Swapping antibody residues against ferredoxin:thioredoxin reductase

The target is ferredoxin:thioredoxin reductase from the Parcubacteria group: MIMAMTNDNEKIEEIIREYEEYAKKNGFSLNPNKKVAERIVKSLLEREKRFGQRYCPCRKITGNFEEDKKIICPCEFHRQEIKRNGHCLCELFVKA

The starting antibody Fv, with residues marked HC (heavy chain) or LC (light chain) and numbered sequentially along each, is the first template: VH: EVQLVESGGGLIQPGGSLRLSCVVSGFTDDEFRMSWIRQAPGKGLEWVSVIRAFGSTLYADSVKGRFTISRDSSQNTLYLQMNSLRAEDTAVYYCARHDDSDFAWGQGTLVTVSS VL: DIQMTQSPSPLSASVGDRVTITCQASQDIDNVLNWYQQKPGKAPKLLIHDADNLQAGVPSRFSGSGSGTDFTFTISSLQPEDIATYYCQQYRMGKWTFGGGTKVEIK

Modelled complex:
Amino acid sequence: MIMAMTNDNEKIEEIIREYEEYAKKNGFSLNPNKKVAERIVKSLLEREKRFGQRYCPCRKITGNFEEDKKIICPCEFHRQEIKRNGHCLCELFVKA
Amino acid sequence: EVQLVESGGGLIQPGGSLRLSCVVSGFTDDEFRMSWIRQAPGKGLEWVSVIRAFGSTLYADSVKGRFTISRDSSQNTLYLQMNSLRAEDTAVYYCARHDDSDFAWGQGTLVTVSS
Amino acid sequence: DIQMTQSPSPLSASVGDRVTITCQASQDIDNVLNWYQQKPGKAPKLLIHDADNLQAGVPSRFSGSGSGTDFTFTISSLQPEDIATYYCQQYRMGKWTFGGGTKVEIK
């Protein structure tokens, strides 16, 4: 019971570190607001539990895997969005 | 199909306060952004504020410090708290919901600020 | 803030005419520009997003083009139901700015 609840929080923190490293390697940043970043990662995990993949929570899942695979985080669009808008759609990744 | 209904508009004196509401109906499984846009009578569209999917907010300079955008915990109701109202705030206020595949507007609610 | 200069305003044209509306941004906005139609007494409706992407259900006579600072909206053959005011809107960096609008009338 207690270890299962601890594992969820540890999983969120591990994913945040993973995405921080990914963003740094790719010349952008994770959202500096830690509470927002944690809410986004939690939402990604909820989608993984319901639909089997970490689908972007701000995009619609169509049920067609060839379309939906494009929105698995990090989605196909995030680099272009960061360059053009300063952040990706859900704001998990932002311009450095 | 997503529908938006604004309410809370009316006649108010300068310096007064109003709270606008926007109820979003229709099922969606995604997180979405919501905005307030206003249109003074016979004039063009002016963006007022946005609240993003995970709670970040941004305001037009003309309303910053006087208006507050918020959402309830269900995320189905958007609010605009308008304080220190001025004559130039007179407009039809629209709410809008937007995401990567949908962009929907309500029909608006009229706010008149007049002595 | 980014200013949007929209022209012409107003515009009169005959049914069947090609109608062209332009927007100029005060600085580079890449392709981060939308076009809206507002019919009298109604809320605005998104027609085109990100300069040239037509929304589902919007007739193919509507189109958009441009990037950077100069953008064009075109109605290839004006129809009576196209009487409306058209707005461009930029949203780079999250703050929206609308053009002043172009009222299209049938003559």

All structures and changes in binding here are computed predictions, unconfirmed by measurement.

HC Asp30 rests against target Cys58 and Lys60, while HC Asp99 grazes Lys60. Should we expect asparagine in place of HC Asp30 and serine in place of HC Asp99 to leave binding intact, or change it? Leave it about intact, so the template stays. The asparagine meets target Cys58 and Arg59, and the serine makes no lasting contact. Neither charge seems essential.

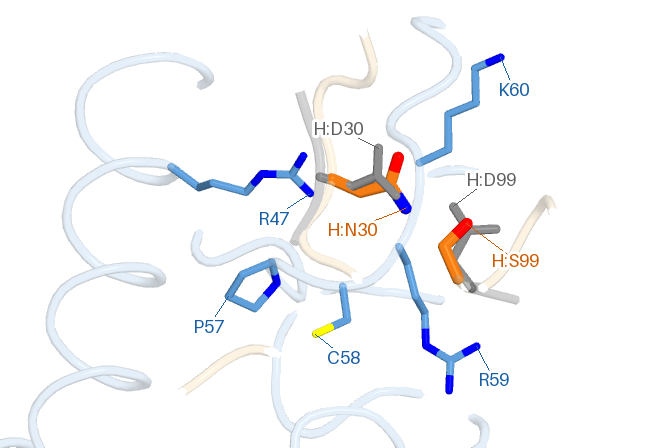
HC Asp30 to asparagine and HC Asp99 to serine near target Cys58 and Lys60, with old side chains gray, new ones orange and target residues blue. Each close-up shows one of several predicted models, with close polar atoms joined by dashes; the discussion ignores those that don't recur across predictions.

HC Glu31 lies against target Pro57, and their backbones share a hydrogen bond. Is predicted binding gained or reduced with tyrosine in place of HC Glu31? Reduced. The variant cannot be placed reliably on the target, so no contacts explain the loss.

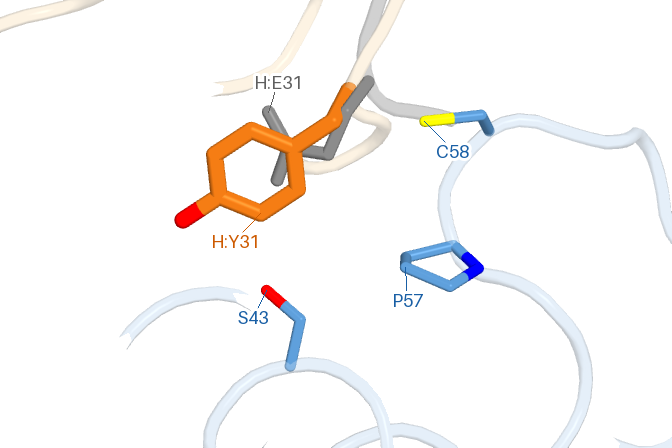
HC Glu31 to tyrosine, beside target Ser43 and Pro57.

LC Val32 touches target Arg84, while LC Gly94 has no steady partner. Is the variant with alanine in place of LC Val32 and aspartate in place of LC Gly94 predicted to outperform the template? Yes, and it becomes the template. The alanine lets go of target Arg84, LC Arg92 now lies against that residue, and the aspartate brushes target His87. These small shifts do not clearly explain the gain.

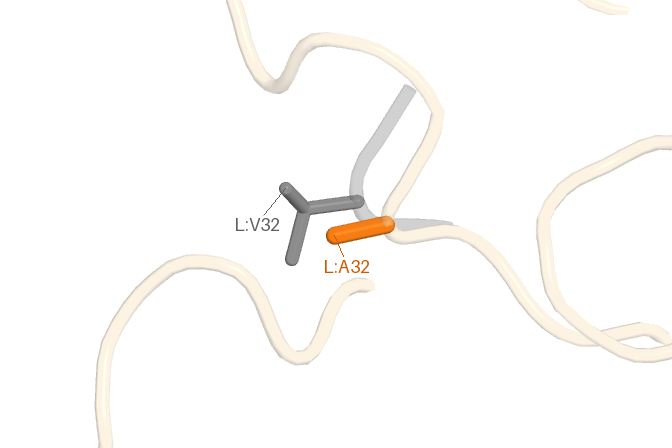
LC Val32 to alanine, with the old binder overlaid on the new pose.

LC Arg92 presses on target Arg84 despite their like charges. How does leucine in place of LC Arg92 compare in predicted affinity? It matches the template closely and is not kept. Leucine still covers target Arg84, suggesting that a hydrocarbon surface serves about as well.

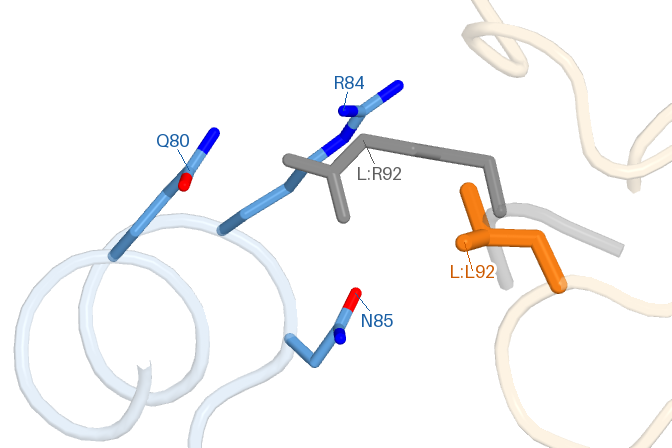
LC Arg92 to leucine, beside target Arg84 and Asn85.

HC Glu31 holds target Pro57, and HC Arg52 forms a salt bridge with target Glu91. Assume aspartate in place of HC Glu31 and glutamate in place of HC Arg52. Is binding predicted to drop? Yes, sharply, and no dependable pose emerges. Facing target Glu91 with another acid may cause repulsion, though the aspartate could contribute too.

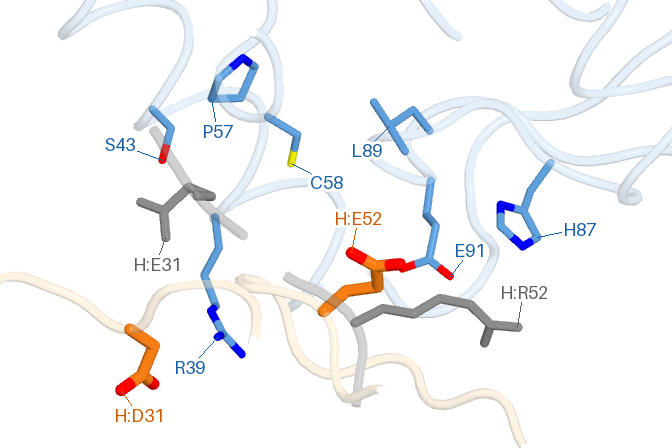
HC Arg52 to glutamate and HC Glu31 to aspartate, with target Pro57 and Glu91.

HC Glu31 still grips target Pro57, but the template now has its altered light chain. Does modelled binding survive tyrosine in place of HC Glu31 this time? Yes, roughly intact, though the swap is not kept. Tyrosine preserves the backbone bond and adds a hydrogen bond to target Ser43. A swap's effect can evidently depend on the rest of the design.

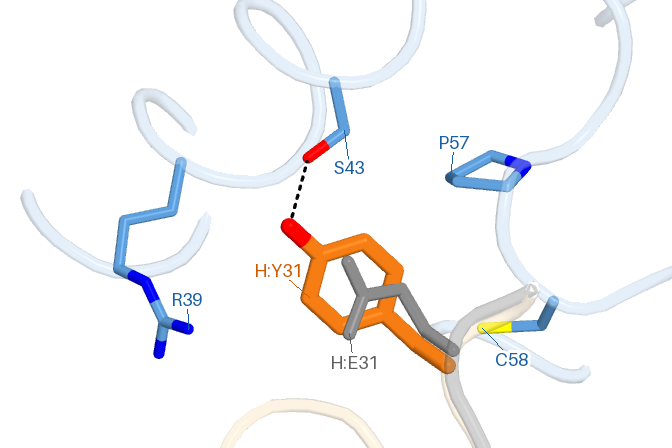
HC Glu31 to tyrosine, with target Arg39, Ser43 and Pro57.

In this template, HC Asp30 forms a salt bridge with target Lys60. Should we expect glycine in place of HC Asp30 to leave binding intact, or change it? Change it for the better, and the swap is carried forward. Glycine only skims target Arg47 and Pro57, and HC Asp99 also loses its bridge to Lys60, but HC Phe32 settles onto target Cys58 and Arg59. The extra room or flexibility may allow packing that outweighs the lost charge pairs.

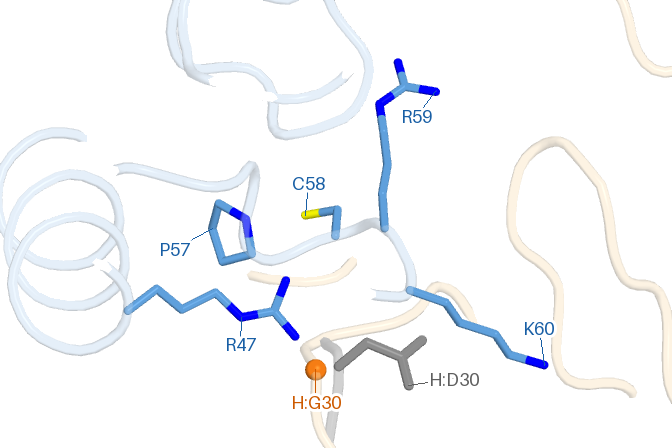
HC Asp30 to glycine, near target Arg47, Pro57 and Lys60.

HC Glu31 bonds to the backbone of target Pro57, and HC Phe32 covers target Cys58 and Arg59. Is computed binding gained or reduced with tyrosine in place of each? Neither; it is about unchanged, and the template stays. The backbone bond persists and HC Tyr32 still reaches target Cys58, so either aromatic ring seems acceptable.

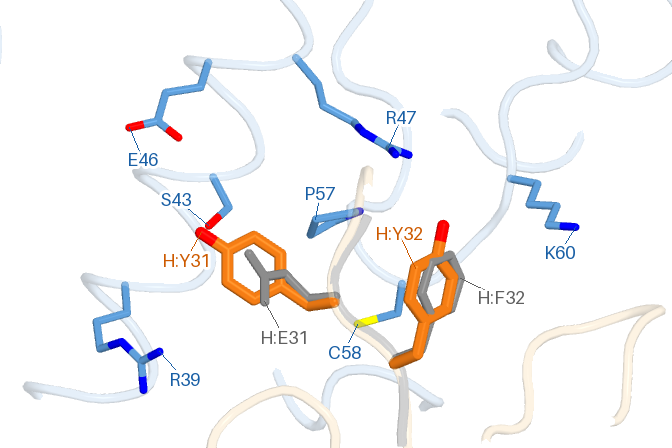
HC Glu31 and HC Phe32 to tyrosines, with target Pro57 and Cys58.

HC Phe54 nestles among target Arg39, Ile40, Ser43, Pro57, Cys58 and Cys90, with a backbone hydrogen bond to Arg39. LC Arg92 touches target Arg84 and bonds to its backbone. Is the variant with proline in place of HC Phe54 and lysine in place of LC Arg92 predicted to outperform the template? No, it underperforms badly and has no reliable pose. Proline lacks both the aromatic ring and a backbone NH, a likelier cause than the conservative lysine, although the swaps are not separated.

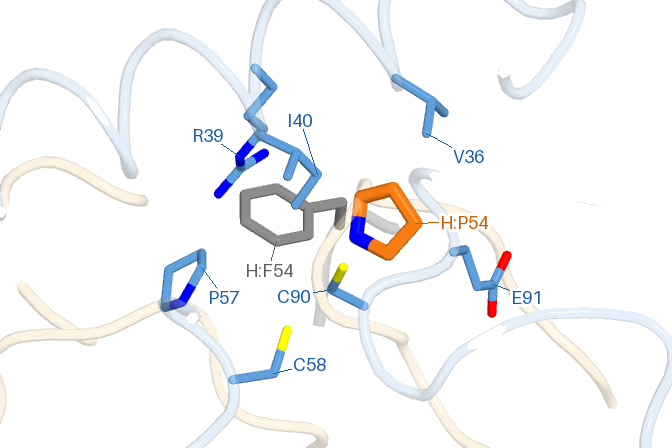
HC Phe54 to proline, among target Arg39, Ile40 and Cys90.

HC Glu31 retains its bond to target Pro57, while HC Ala53 scarcely reaches target Cys58. How does the variant with tyrosine in place of HC Glu31 and proline in place of HC Ala53 compare in predicted affinity? It outperforms the template and replaces it. Tyrosine keeps the backbone bond and leans on target Pro57, and proline fits against target Cys58, though HC Arg52 loses its salt bridge. Proline may fill a gap and stiffen its loop, but the gain belongs to the pair.

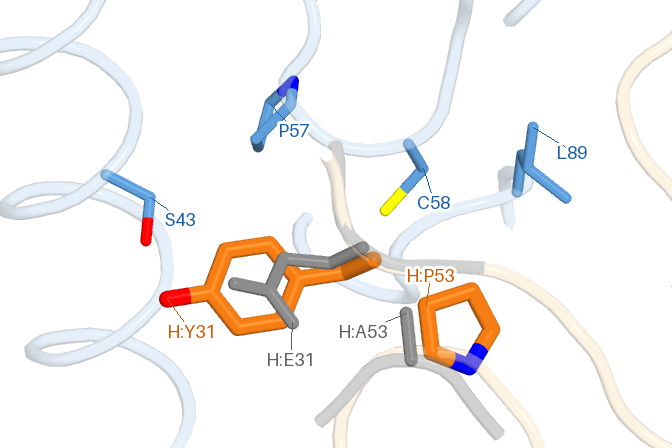
HC Glu31 to tyrosine and HC Ala53 to proline, with target Pro57 and Cys58.

HC Phe32 lies over target Cys58 and Arg59, and LC Arg92 against target Arg84. Assume leucine in place of each. Is binding predicted to drop? Yes, steeply. LC Leu92 keeps its partner, but HC Leu32 has no steady hold on the target. Since the LC swap alone is neutral in an earlier template, the missing ring is the probable cause.

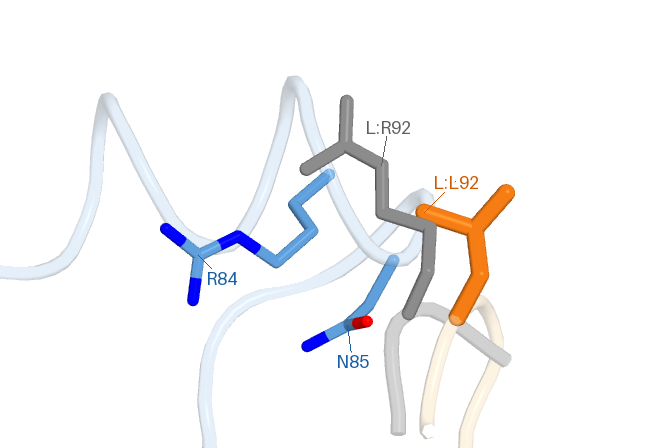
LC Arg92 to leucine near target Arg84 and Asn85, with the old binder overlaid on the new pose.

HC Arg52 rests on target Glu91, and LC Arg92 on target Arg84. Does predicted binding survive leucine in place of both? Yes, about intact, and the template stays. Both leucines keep those contacts, and LC Leu92 adds a backbone hydrogen bond to target Asn85. Packing seems to matter more than positive charge at these positions.

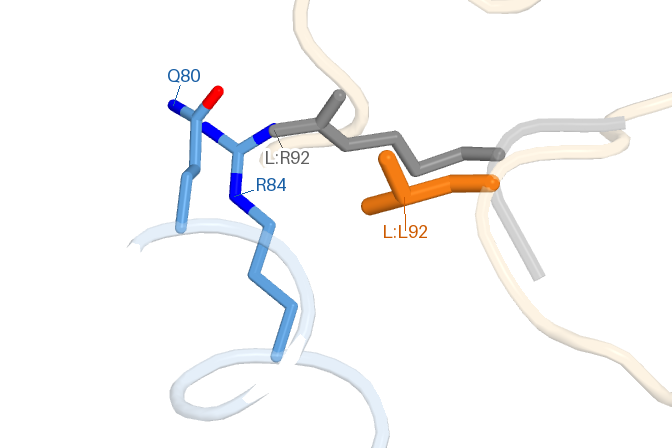
LC Arg92 to leucine, beside target Gln80 and Arg84.

LC Asn31 now has no lasting contact with the target. Should we expect threonine in place of LC Asn31 to leave binding intact, or change it? Leave it essentially intact, and the swap is not adopted. Threonine finds no partner either, which probably explains the indifference.

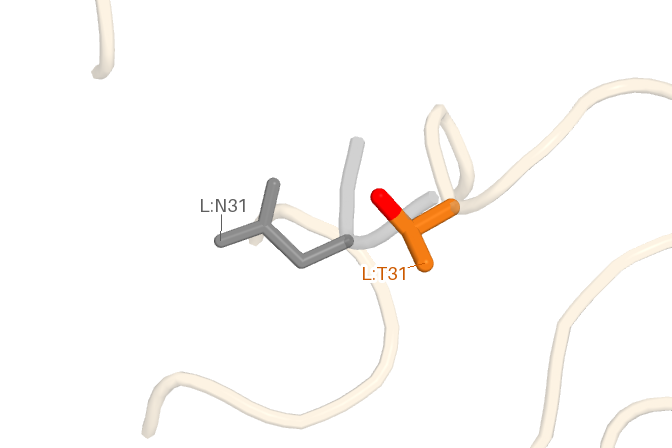
LC Asn31 to threonine, with no target residue near enough to draw.

HC Gly30 just brushes target Arg47 and Pro57. Is modelled binding gained or reduced with glutamate in place of HC Gly30? Neither; it is about level, so glycine stays. Glutamate stretches along target Cys58, Arg59 and Lys60, while HC Phe27 leaves Lys60 and HC Phe32 leaves Cys58. The new packing may simply offset the old.

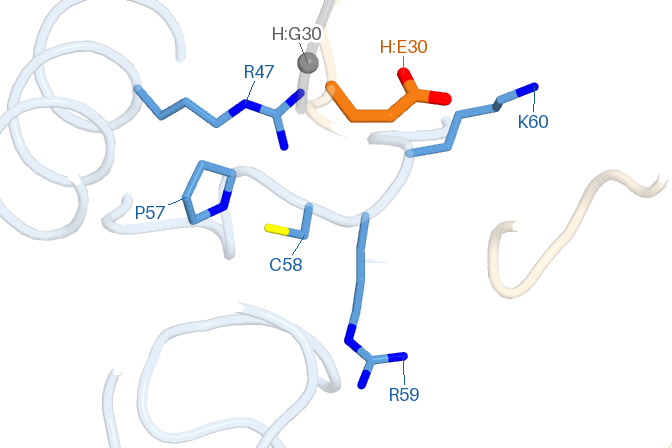
HC Gly30 to glutamate, along target Cys58, Arg59 and Lys60.

HC Arg52 lies against target Glu91. Is the variant with threonine in place of HC Arg52 predicted to outperform the template? No, it falls far short. Threonine hardly reaches target Glu91, and HC Ser56 loses its hydrogen bond there, although HC Arg33 gains a salt bridge to it. Given that leucine is tolerated, threonine is probably too short.

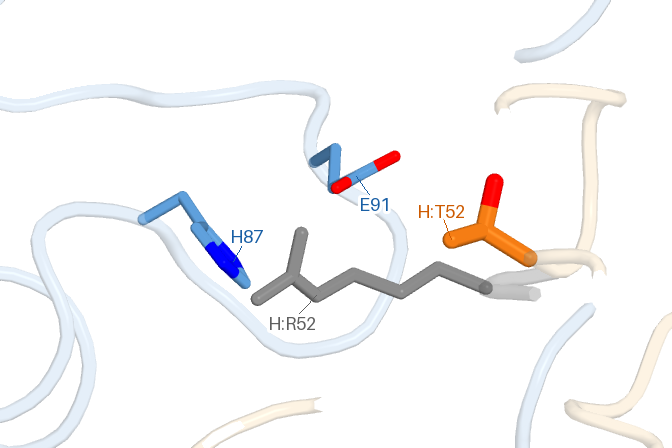
HC Arg52 to threonine, near target His87 and Glu91.

HC Asp29 forms salt bridges with target Arg47 and Arg50, and HC Pro53 touches target Cys58. How does the variant with serine in place of HC Asp29 and arginine in place of HC Pro53 compare in predicted affinity? It falls far below the template, with no trustworthy pose. Losing the bridges could be responsible, as could crowding a bulky cation onto this basic surface.

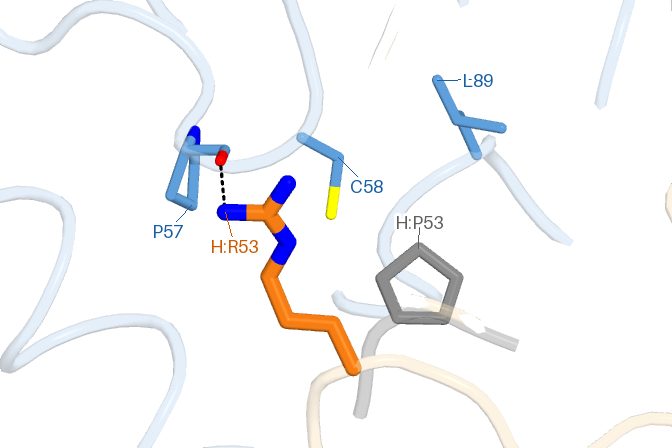
HC Pro53 to arginine, near target Pro57, Cys58 and Leu89.

HC Tyr31 leans on target Pro57 and bonds to its backbone, while HC Arg52 meets target Glu91. Assume proline in place of HC Tyr31 and leucine in place of HC Arg52. Is binding predicted to drop? Yes, greatly. Leucine keeps its contact, but proline only grazes target Pro57 and Cys58. Proline cannot donate a backbone hydrogen bond, which makes it the likelier culprit, as the leucine is tolerated in another pairing.

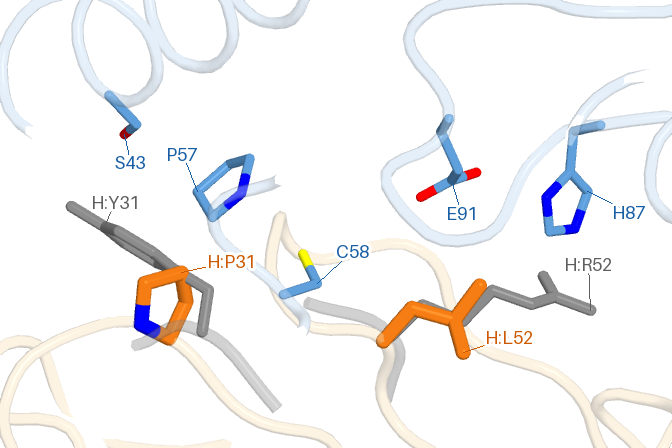
HC Tyr31 to proline and HC Arg52 to leucine, with target Pro57 and Glu91.

HC Phe54 sits among target Arg39, Ile40, Pro57, Cys58 and Cys90, while HC Asp102 skims target Lys60. Does computed binding survive leucine in place of HC Phe54 and proline in place of HC Asp102? No, it weakens severely, and the pose is uncertain. Leucine may fill the ring's space poorly, or proline may distort its own loop.

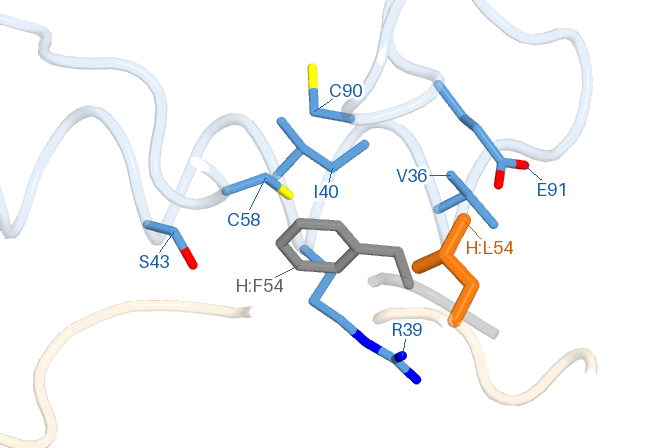
HC Phe54 to leucine, among target Arg39, Ile40 and Cys90.

The best design overall carries HC Gly30, HC Tyr31, HC Pro53, LC Ala32 and LC Asp94. It is predicted to bind far better than the start, with moderate confidence in its modelled interface. Its sequence is: VH: EVQLVESGGGLIQPGGSLRLSCVVSGFTDGYFRMSWIRQAPGKGLEWVSVIRPFGSTLYADSVKGRFTISRDSSQNTLYLQMNSLRAEDTAVYYCARHDDSDFAWGQGTLVTVSS VL: DIQMTQSPSPLSASVGDRVTITCQASQDIDNALNWYQQKPGKAPKLLIHDADNLQAGVPSRFSGSGSGTDFTFTISSLQPEDIATYYCQQYRMDKWTFGGGTKVEIK

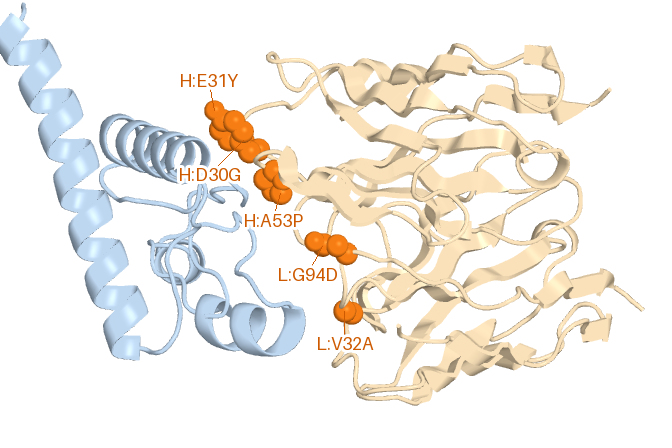
The final complex, with the target pale blue, the binder pale orange and the changed side chains as orange spheres.

The predictions favor a heavy chain that fits closely around target Pro57, Cys58 and Arg59. That means aromatic rings at HC 32 and HC 54, and a residue at HC 31 whose backbone can bond to target Pro57, with tyrosine there doing well alongside HC Pro53. At HC 30, glycine is preferred to aspartate, and glutamate does about as well as glycine. Target Glu91 calls for a side chain with enough reach at HC 52, such as arginine or leucine, and takes a hydrogen bond from HC Ser56. Acids complement the basic surface, with HC Asp29 facing target Arg47 and Arg50 and HC Asp100 facing target Arg59, though neither is tested alone. In the light chain, LC Ala32 and LC Asp94 are favored together, and LC 92 accepts arginine or leucine against target Arg84.

The clearest thing to avoid is threonine at HC 52. On the less certain evidence of paired swaps, the predictions also disfavor an acid there, proline at HC 31, loss of the ring at HC 32 or HC 54, and serine at HC 29 combined with arginine at HC 53.